Sequence changes in an antibody Fv directed at the bacterial protein ThiS

The target is ThiS, the small sulfur carrier protein of bacterial thiamine biosynthesis; the sequence used here may be one domain of it. No antibody described below has been made or tested: the structures are computed models, and every effect on binding is a prediction.

The target sequence is: MKVRVLKLGHAAKEVEVGAGTTVEEALQASGIEQDGYSVTVNGVGANLSASTREGDVIALVPKVEGGN

The site has three main parts. The first is a strand and loop running from Lys13 through Glu16 and Val17 to Gly18, Ala19 and Gly20. The second is a helix carrying Glu24, Glu25, Leu27, Gln28 and Ala29. The third is the loop from Gly31 to Asp35, with Asn47 to Ser51 and Lys63 nearby. Small residues, exposed backbone and acidic side chains therefore lie close together.

The binder is an antibody Fv with a heavy chain (HC) and a light chain (LC), each numbered sequentially from its first residue. In the starting model, CDR-H1 lies on the glycine-rich loop, CDR-H3 meets the helix, and CDR-L2 with its flanking framework reaches both the helix and the loop around Gln34. Each variant below is compared with the working design, the best predicted so far.

The starting design is: VH: QVQLVQSGAEVKKPGASVKVSCKASGYSFTDFVISWVRQAPGQGIEWMGWINAEDGDTNYAQKVQGRVTMTTDRSTSTAYMDLRSLRSDDTAVYYCARQIKVSIGDDLIIFGMSVWGQGTTVTVSS VL: DVVMTQSPLSLPVTLGQPASISCRSSQSLVDSEGNNELNWFQQRPGQSPRRLIYKASNRSSGVPDRFSGSGSGTDFTLKISRVEAEDVGFYYCMQDLQSPFTFGGGTKVEIK

Predicted starting complex, target first:
Amino acid sequence: MKVRVLKLGHAAKEVEVGAGTTVEEALQASGIEQDGYSVTVNGVGANLSASTREGDVIALVPKVEGGN
Amino acid sequence: QVQLVQSGAEVKKPGASVKVSCKASGYSFTDFVISWVRQAPGQGIEWMGWINAEDGDTNYAQKVQGRVTMTTDRSTSTAYMDLRSLRSDDTAVYYCARQIKVSIGDDLIIFGMSVWGQGTTVTVSS
Amino acid sequence: DVVMTQSPLSLPVTLGQPASISCRSSQSLVDSEGNNELNWFQQRPGQSPRRLIYKASNRSSGVPDRFSGSGSGTDFTLKISRVEAEDVGFYYCMQDLQSPFTFGGGTKVEIK
């Protein structure tokens, strides 16, 4: 199945993975570094251990640091 | 949920064989690779090889080449590691771990080991 | 084979203090995409290994942010910013760039 990984302003990749691949595993397959970013799937915050689906879009969004 | 459940502890004599099972659930078994590793008492971790659950292709570590056979049964989603001609230094905990097989462009990449079985203790003693 | 060398072999630490573990490979772990194929595992007493870090610096699911990985090429570091009692156990680096996949000799972290 195909899953897209986007790091806005930096990178985009499509990976072909098996059914039951987790969000974390798809991120690893993409080679796109996630440190400092939070993860959404199809625009919604996501659990890294959740399974992916055909056509999912995993987006890396910069973390908002706590502050004033 | 993705899960690997291994067979129970084994006690064997030198020269015997052992076959450890690793039953997978929660995912499409044939789309992934199963690696086997072992850890002797008080020692580090040694990779033994992997098997591609799709076609049965294998890659064995040189140290165990000729003594190990890895197989799968797709009807039960189970991987097996058969180690023959056992010696006392084969005493270890044996683990299975799931690896991912993916295509990125034209490349096929095998990586991972985020999901592990609980381990199977094999004791080889006279 | 790629030889993975860890130091120290034993690391006694005081609760709440930082800890740092080094891993060195006998050859570069950089793949054709520029990724460092270096993983860190934690093994608590009596348990299976648990992956902490993949591709040198990415935390796996459920891993607290006090764990961080860094390094590239042949030199890699795992840091624990503030050691907790549950962090006791063995830590291993592993390369999955090429077969045979190889592990470091391990580092025992214990509370002094």

Variant 1. The mutations are HC S103R/F111L, both in CDR-H3. Binding call: strongly improved relative to the starting design, as predicted. HC Phe111 packs on Gln28 and Ala29 of the target, whereas Leu111 makes only slight contact with Gln28. HC Ile100 compensates in part by packing on Ala29. Neither Ser103 nor Arg103 has a steady partner in these models, so the contacts do not account for so large a gain. A positive charge facing an acidic surface may contribute, but the two mutations are not separated. Both are carried forward in the working design.

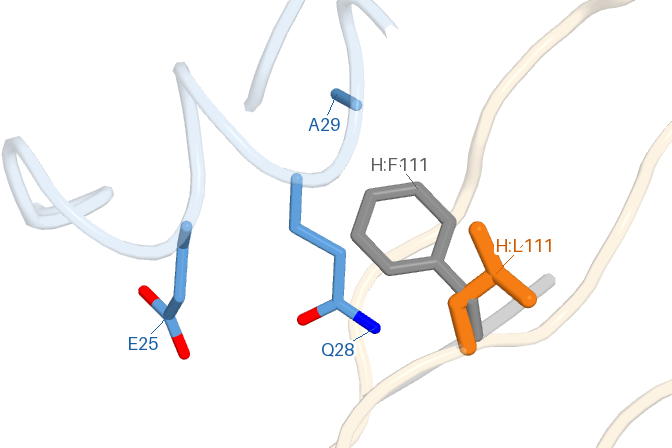
Close-up of HC F111L with target residues Glu25, Gln28 and Ala29, showing the old side chain in gray, the new one in orange and the target in blue. Only one of the repeated predictions is pictured each time, with dashes for its possible hydrogen bonds; the discussion ignores those that don't recur across predictions.

Variant 2. The mutations are HC S28A/D31Y in CDR-H1. As far as binding the target goes, the pair is predicted to be detrimental. Ala28 keeps both the backbone hydrogen bond and the packing that Ser28 has with Ala19 of the target. Tyr31 still packs on Gly18, but the hydrogen bond from the Asp31 side chain to the backbone of Ala19 is gone. That lost polar contact is the likelier reason for the decline, although LC Ser61 also loses its packing on Ser49. The working design is unchanged.

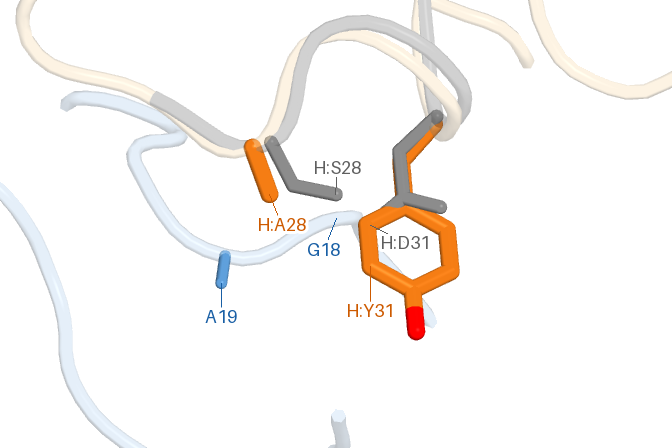
Close-up of HC S28A/D31Y with target residues Gly18 and Ala19.

Variant 3. The mutations are HC Y27N in CDR-H1 and LC N58H in CDR-L2. After HC Y27N/LC N58H, the predicted affinity for the target is about the same. HC Tyr27 packs on Gly20; Asn27 instead hydrogen-bonds to the backbone of Ser49. LC Asn58 packs on Gln34 and hydrogen-bonds to its backbone, while His58 turns to the backbone of Gly31 and packs on Glu33. Elsewhere, HC Arg103 gains a salt bridge with Glu16, but HC Ser28 loses Ala19 and HC Phe32 loses Gly18. These gains and losses plausibly cancel. The variant is not carried forward.

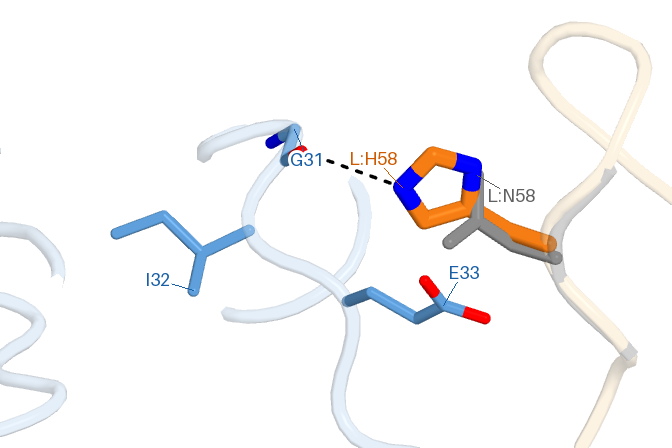
Close-up of LC N58H with target residues Gly31, Ile32 and Glu33, the old binder being laid onto the new pose.

Variant 4. The mutations are HC D31S in CDR-H1 and LC R59N in CDR-L2. Together, HC D31S/LC R59N are predicted to compromise affinity for the target. Ser31 packs on Gly18 and Ala19 but lacks the hydrogen bond that Asp31 makes to the backbone of Ala19. At LC position 59, the backbone hydrogen bond to Gln34 survives the change, and the unfavorable closeness of Arg59 to the like-charged Lys63 disappears. Since that relief brings no net benefit, the missing polar contacts in the heavy chain probably matter more; HC Arg98 also loses its hydrogen bond to the backbone of Gly20. The working design stands.

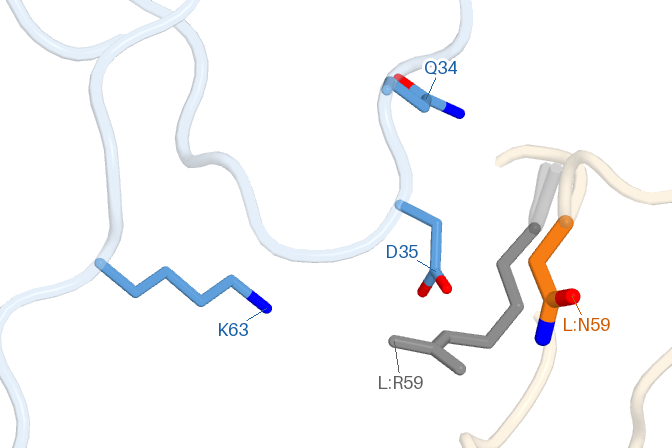
Close-up of LC R59N with target residues Gln34, Asp35 and Lys63.

Variant 5. The mutations are HC I100V/G112L in CDR-H3. After I100V/G112L, the binder is predicted to hold on to the target much more loosely than the working design does. Ile100 packs on Glu25 and Ala29, and Gly112 lies lightly against Gln28. The model finds no reliable placement for the variant, so its new contacts cannot be read. Valine is smaller than isoleucine, and leucine adds bulk where glycine has no side chain; either change could disturb the fit, and the pair does not show which dominates. Neither mutation is kept.

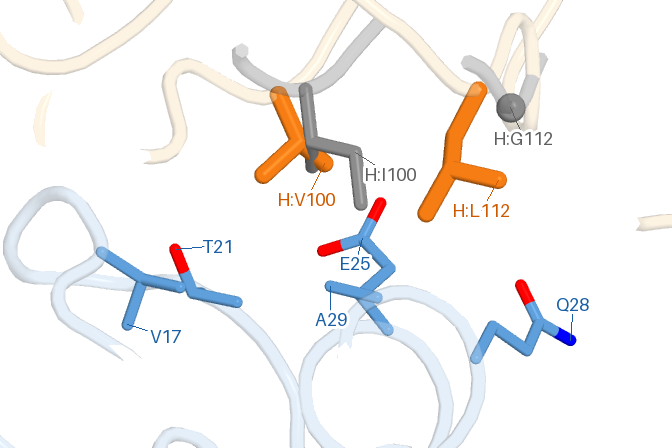
Close-up of HC I100V/G112L with target residues Val17, Thr21, Glu25, Gln28 and Ala29.

Variant 6. The mutations are LC N58V/S60R in CDR-L2. Adding N58V/S60R to the binder should make binding much weaker, according to the prediction. Asn58 packs on Gln34 and hydrogen-bonds to its backbone, and Ser60 hydrogen-bonds to Glu24. No dependable pose emerges for the variant. Valine cannot replace the side-chain hydrogen bond of Asn58, which offers one probable reason. Arginine has a charge suited to Glu24 but is far larger than serine, and its separate effect remains unknown. The working design is retained.

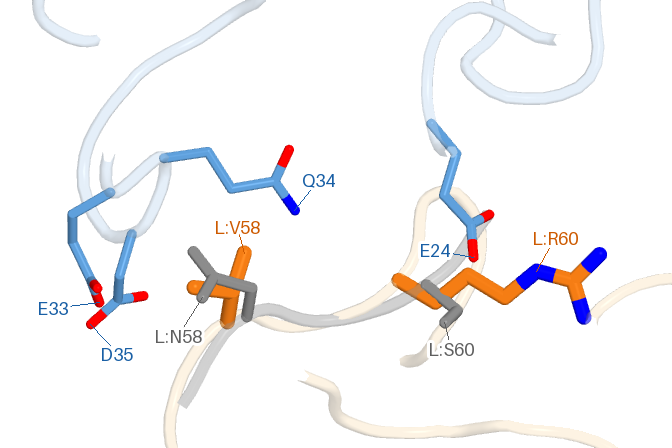
Close-up of LC N58V/S60R with target residues Glu24, Glu33, Gln34 and Asp35, the variant being laid onto the earlier design's pose.

Variant 7. The mutations are LC Y54F, in the framework beside CDR-L2, and LC S60A within that loop. Binding call for Y54F/S60A: improved relative to the working design, as predicted. Tyr54 packs on Glu24 and Gln28 and hydrogen-bonds to Gln34. Phe54 gives up the hydrogen bond, keeps the packing and extends it to Leu27. Ala60 loses the hydrogen bond to Glu24 and only grazes Glu24 and Leu48. HC Ser114 now packs on Glu25, and LC Asp96 hydrogen-bonds to Gln28. A nonpolar ring beside Leu27 may outweigh the lost polar contacts, though the pair leaves the credit shared. Both mutations enter the working design.

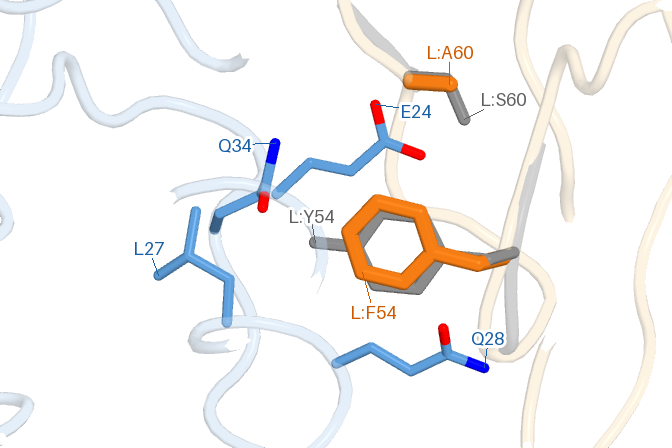
Close-up of LC Y54F/S60A with target residues Glu24, Leu27, Gln28 and Gln34.

Variant 8. The mutations are LC S57P/A60Y in CDR-L2. As far as binding the target goes, the pair is predicted to be strongly detrimental. Ser57 hydrogen-bonds to Glu33, and Ala60 sits lightly against Glu24 and Leu48. The variant has no trustworthy pose, so the cause must be inferred from the residues themselves. Proline removes the serine hydroxyl and stiffens the loop, while tyrosine puts a large ring where alanine is small. Either could be responsible. The working design does not change.

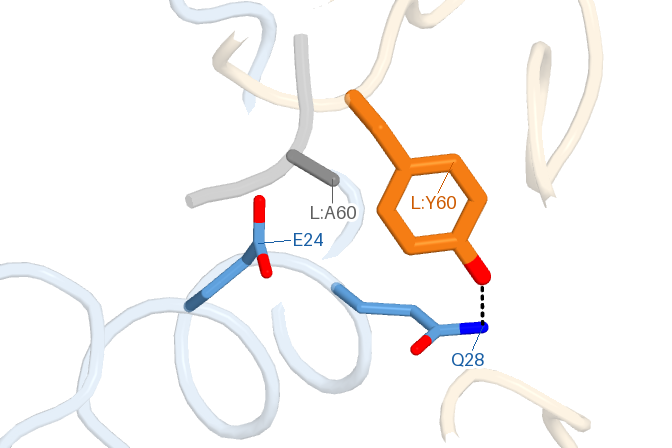
Close-up of LC A60Y with target residues Glu24 and Gln28.

Variant 9. The mutations are HC S28D/D31L in CDR-H1. After S28D/D31L, the predicted affinity for the target is much lower. Ser28 packs on Ala19 and shares a backbone hydrogen bond with it; Asp28 retains only slight contact. Leu31 packs on Gly18 and Ala19, yet it cannot make the side-chain hydrogen bond that Asp31 gives to the backbone of Ala19. Packing alone therefore seems a poor substitute for polar contact here, although the two mutations are not separated. Neither is carried forward.

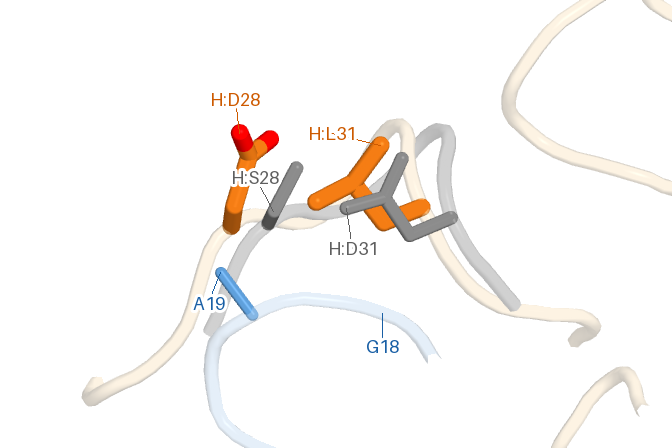
Close-up of HC S28D/D31L with target residues Gly18 and Ala19.

Variant 10. The mutation is HC L108Y in CDR-H3, made alone. The L108Y mutation is predicted to boost affinity for the target. Neither Leu108 nor Tyr108 has a steady contact with the target, so any benefit must be indirect. In the new model, HC Arg103 packs on Glu16 and forms a backbone hydrogen bond with it, and HC Phe32 also packs on Gly20. Tyrosine may help CDR-H3 settle into a favorable shape, but the contacts do not prove this. L108Y joins the working design.

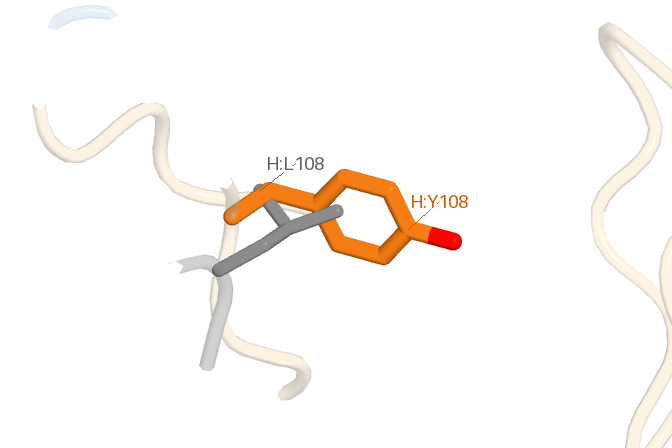
Close-up of HC L108Y, with no target residue close enough to be drawn.

Variant 11. The mutations are HC I100L in CDR-H3 and LC S57Y in CDR-L2. After HC I100L/LC S57Y, the binder is predicted to hold on to the target about as tightly as the working design does. Ile100 packs on Glu25; Leu100 keeps that contact and adds Val17 and Thr21. Tyr57, by contrast, loses the hydrogen bond of Ser57 to Glu33 and makes only passing contact. The added nonpolar packing may offset the lost polar contact. The working design is kept.

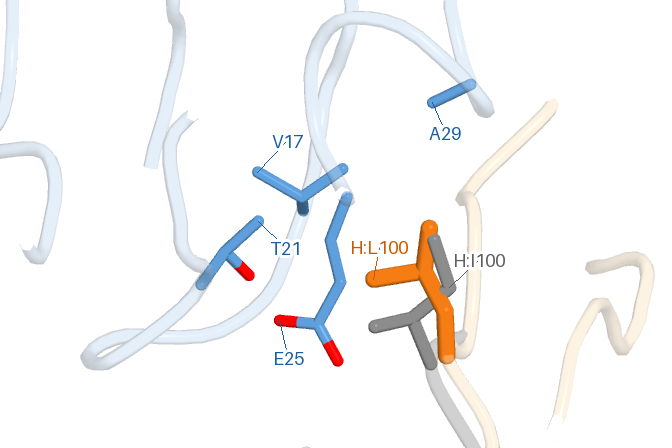
Close-up of HC I100L with target residues Val17, Thr21, Glu25 and Ala29.

Variant 12. The mutations are HC V115Y in CDR-H3 and LC K55Q in CDR-L2. Adding HC V115Y/LC K55Q to the binder should make binding no different, according to the prediction. Val115 lies close to Glu25, whereas Tyr115 packs on Thr22. Gln55 preserves the hydrogen bond of Lys55 to the backbone of Gln28 and the packing on that residue, but loses Gly31. HC Ser114 switches its hydrogen bond from Glu25 to Glu24, and HC Tyr27 and Arg98 both lose Gly20. With contacts exchanged on both chains, a neutral balance is plausible. The variant is set aside.

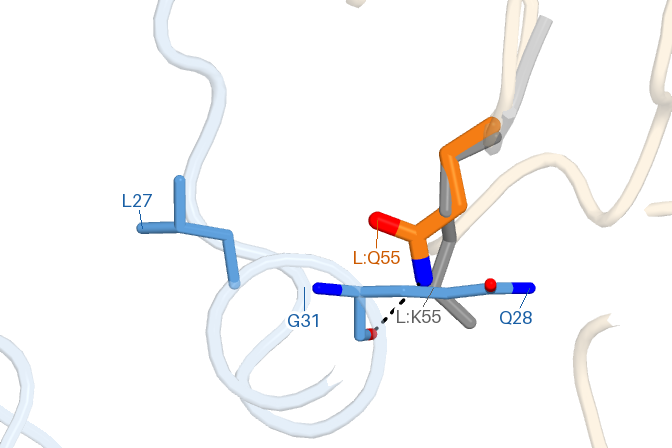
Close-up of LC K55Q with target residues Leu27, Gln28 and Gly31.

Variant 13. The mutation is HC I104Y in CDR-H3, made alone. Binding call: unchanged relative to the working design, as predicted. Ile104 has no steady contact with the target, and Tyr104 gains only faint ones with Lys13 and Ala29. Such marginal contacts probably add little. The working design remains as it was.

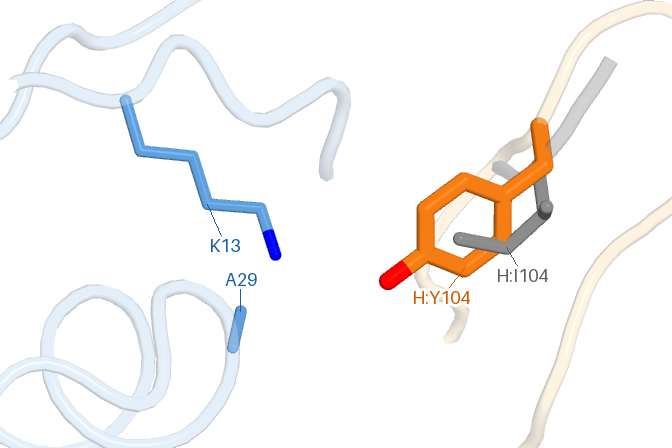
Close-up of HC I104Y with target residues Lys13 and Ala29.

Variant 14. The mutations are LC F54Q in the framework and LC D96S in CDR-L3. As far as binding the target goes, F54Q/D96S is predicted to be strongly detrimental. Phe54 packs on Glu24, Leu27 and Gln28, and Asp96 hydrogen-bonds to Gln28. The variant's pose is too uncertain to interpret. Replacing an aromatic ring with a polar chain probably weakens the packing around Leu27, but the change at Asp96 may contribute as well. Neither mutation is retained.

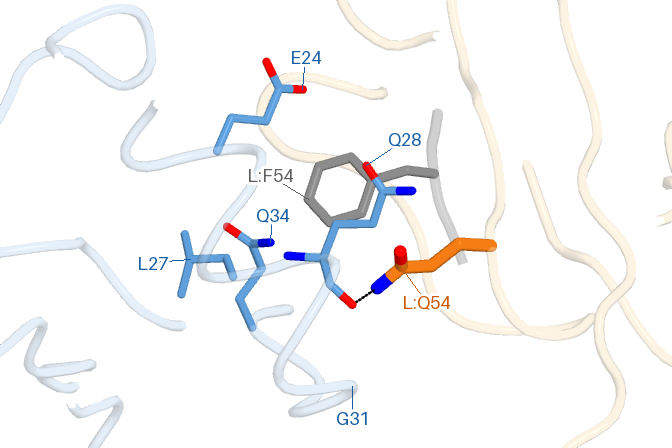
Close-up of LC F54Q with target residues Glu24, Leu27, Gln28, Gly31 and Gln34.

Variant 15. The mutations are HC Y27E in CDR-H1 and HC I100F in CDR-H3. After Y27E/I100F, the predicted affinity for the target is lower. Tyr27 packs on Gly20, while Glu27 finds no steady partner. Phe100 keeps the packing of Ile100 on Glu25 and adds Gln28. Around them, HC Ser28 and Asp31 lose their hydrogen bonds to Ala19, and HC Phe32 loses Gly18. The weakened CDR-H1 contacts are the probable reason, though the model does not show which mutation disturbs them. The working design is again unchanged.

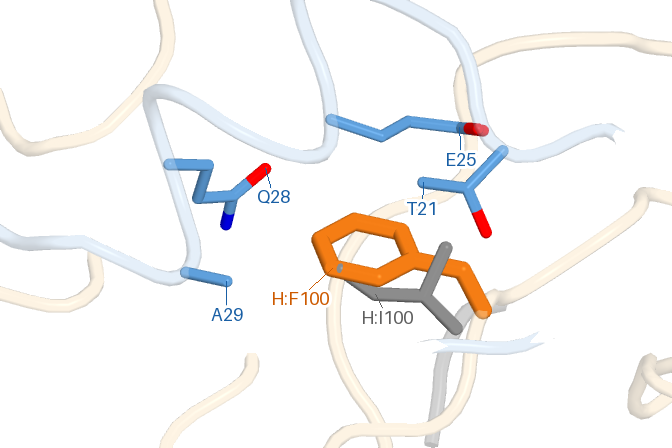
Close-up of HC I100F with target residues Thr21, Glu25, Gln28 and Ala29.

The best design overall is therefore the one reached with HC L108Y, which also carries HC S103R/F111L and LC Y54F/S60A. Its predicted binding is far better than that of the starting design, and its modelled interface is held with moderate confidence.

The final design is: VH: QVQLVQSGAEVKKPGASVKVSCKASGYSFTDFVISWVRQAPGQGIEWMGWINAEDGDTNYAQKVQGRVTMTTDRSTSTAYMDLRSLRSDDTAVYYCARQIKVRIGDDYIILGMSVWGQGTTVTVSS VL: DVVMTQSPLSLPVTLGQPASISCRSSQSLVDSEGNNELNWFQQRPGQSPRRLIFKASNRASGVPDRFSGSGSGTDFTLKISRVEAEDVGFYYCMQDLQSPFTFGGGTKVEIK

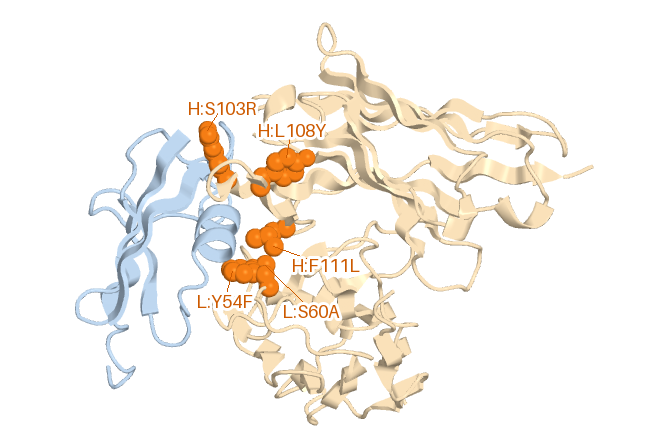
The whole final complex, with the target in pale blue, the binder in pale orange and the side chains that differ from the start as orange spheres.

Taken together, the predictions favor a binder that matches the small, polar and acidic character of this site. On CDR-H1, HC Asp31 should keep its hydrogen bond to the backbone of Ala19: tyrosine, serine and leucine all lose it, and every variant containing them is predicted to be weaker, though always with a second mutation present. HC Ser28 needs to remain small; alanine preserves its contacts, whereas aspartate nearly loses them.

On CDR-H3, HC position 100 favors a nonpolar side chain of isoleucine or leucine size facing Glu25, with the valine and phenylalanine results clouded by their partner mutations. Arginine at HC 103 suits the acidic surface and pairs with Glu16 in the final model. Tyrosine at HC 108 is the one improvement isolated as a single mutation, despite having no direct contact.

On the light chain, position 54 favors an aromatic, nonpolar ring against Glu24, Leu27 and Gln28. Position 58 favors a side chain able to hydrogen-bond, such as asparagine or histidine, and position 60 a small one. The predictions advise against bulk at LC 60, proline at LC 57 and a polar replacement at LC 54, with the caution that each was modelled only alongside another change.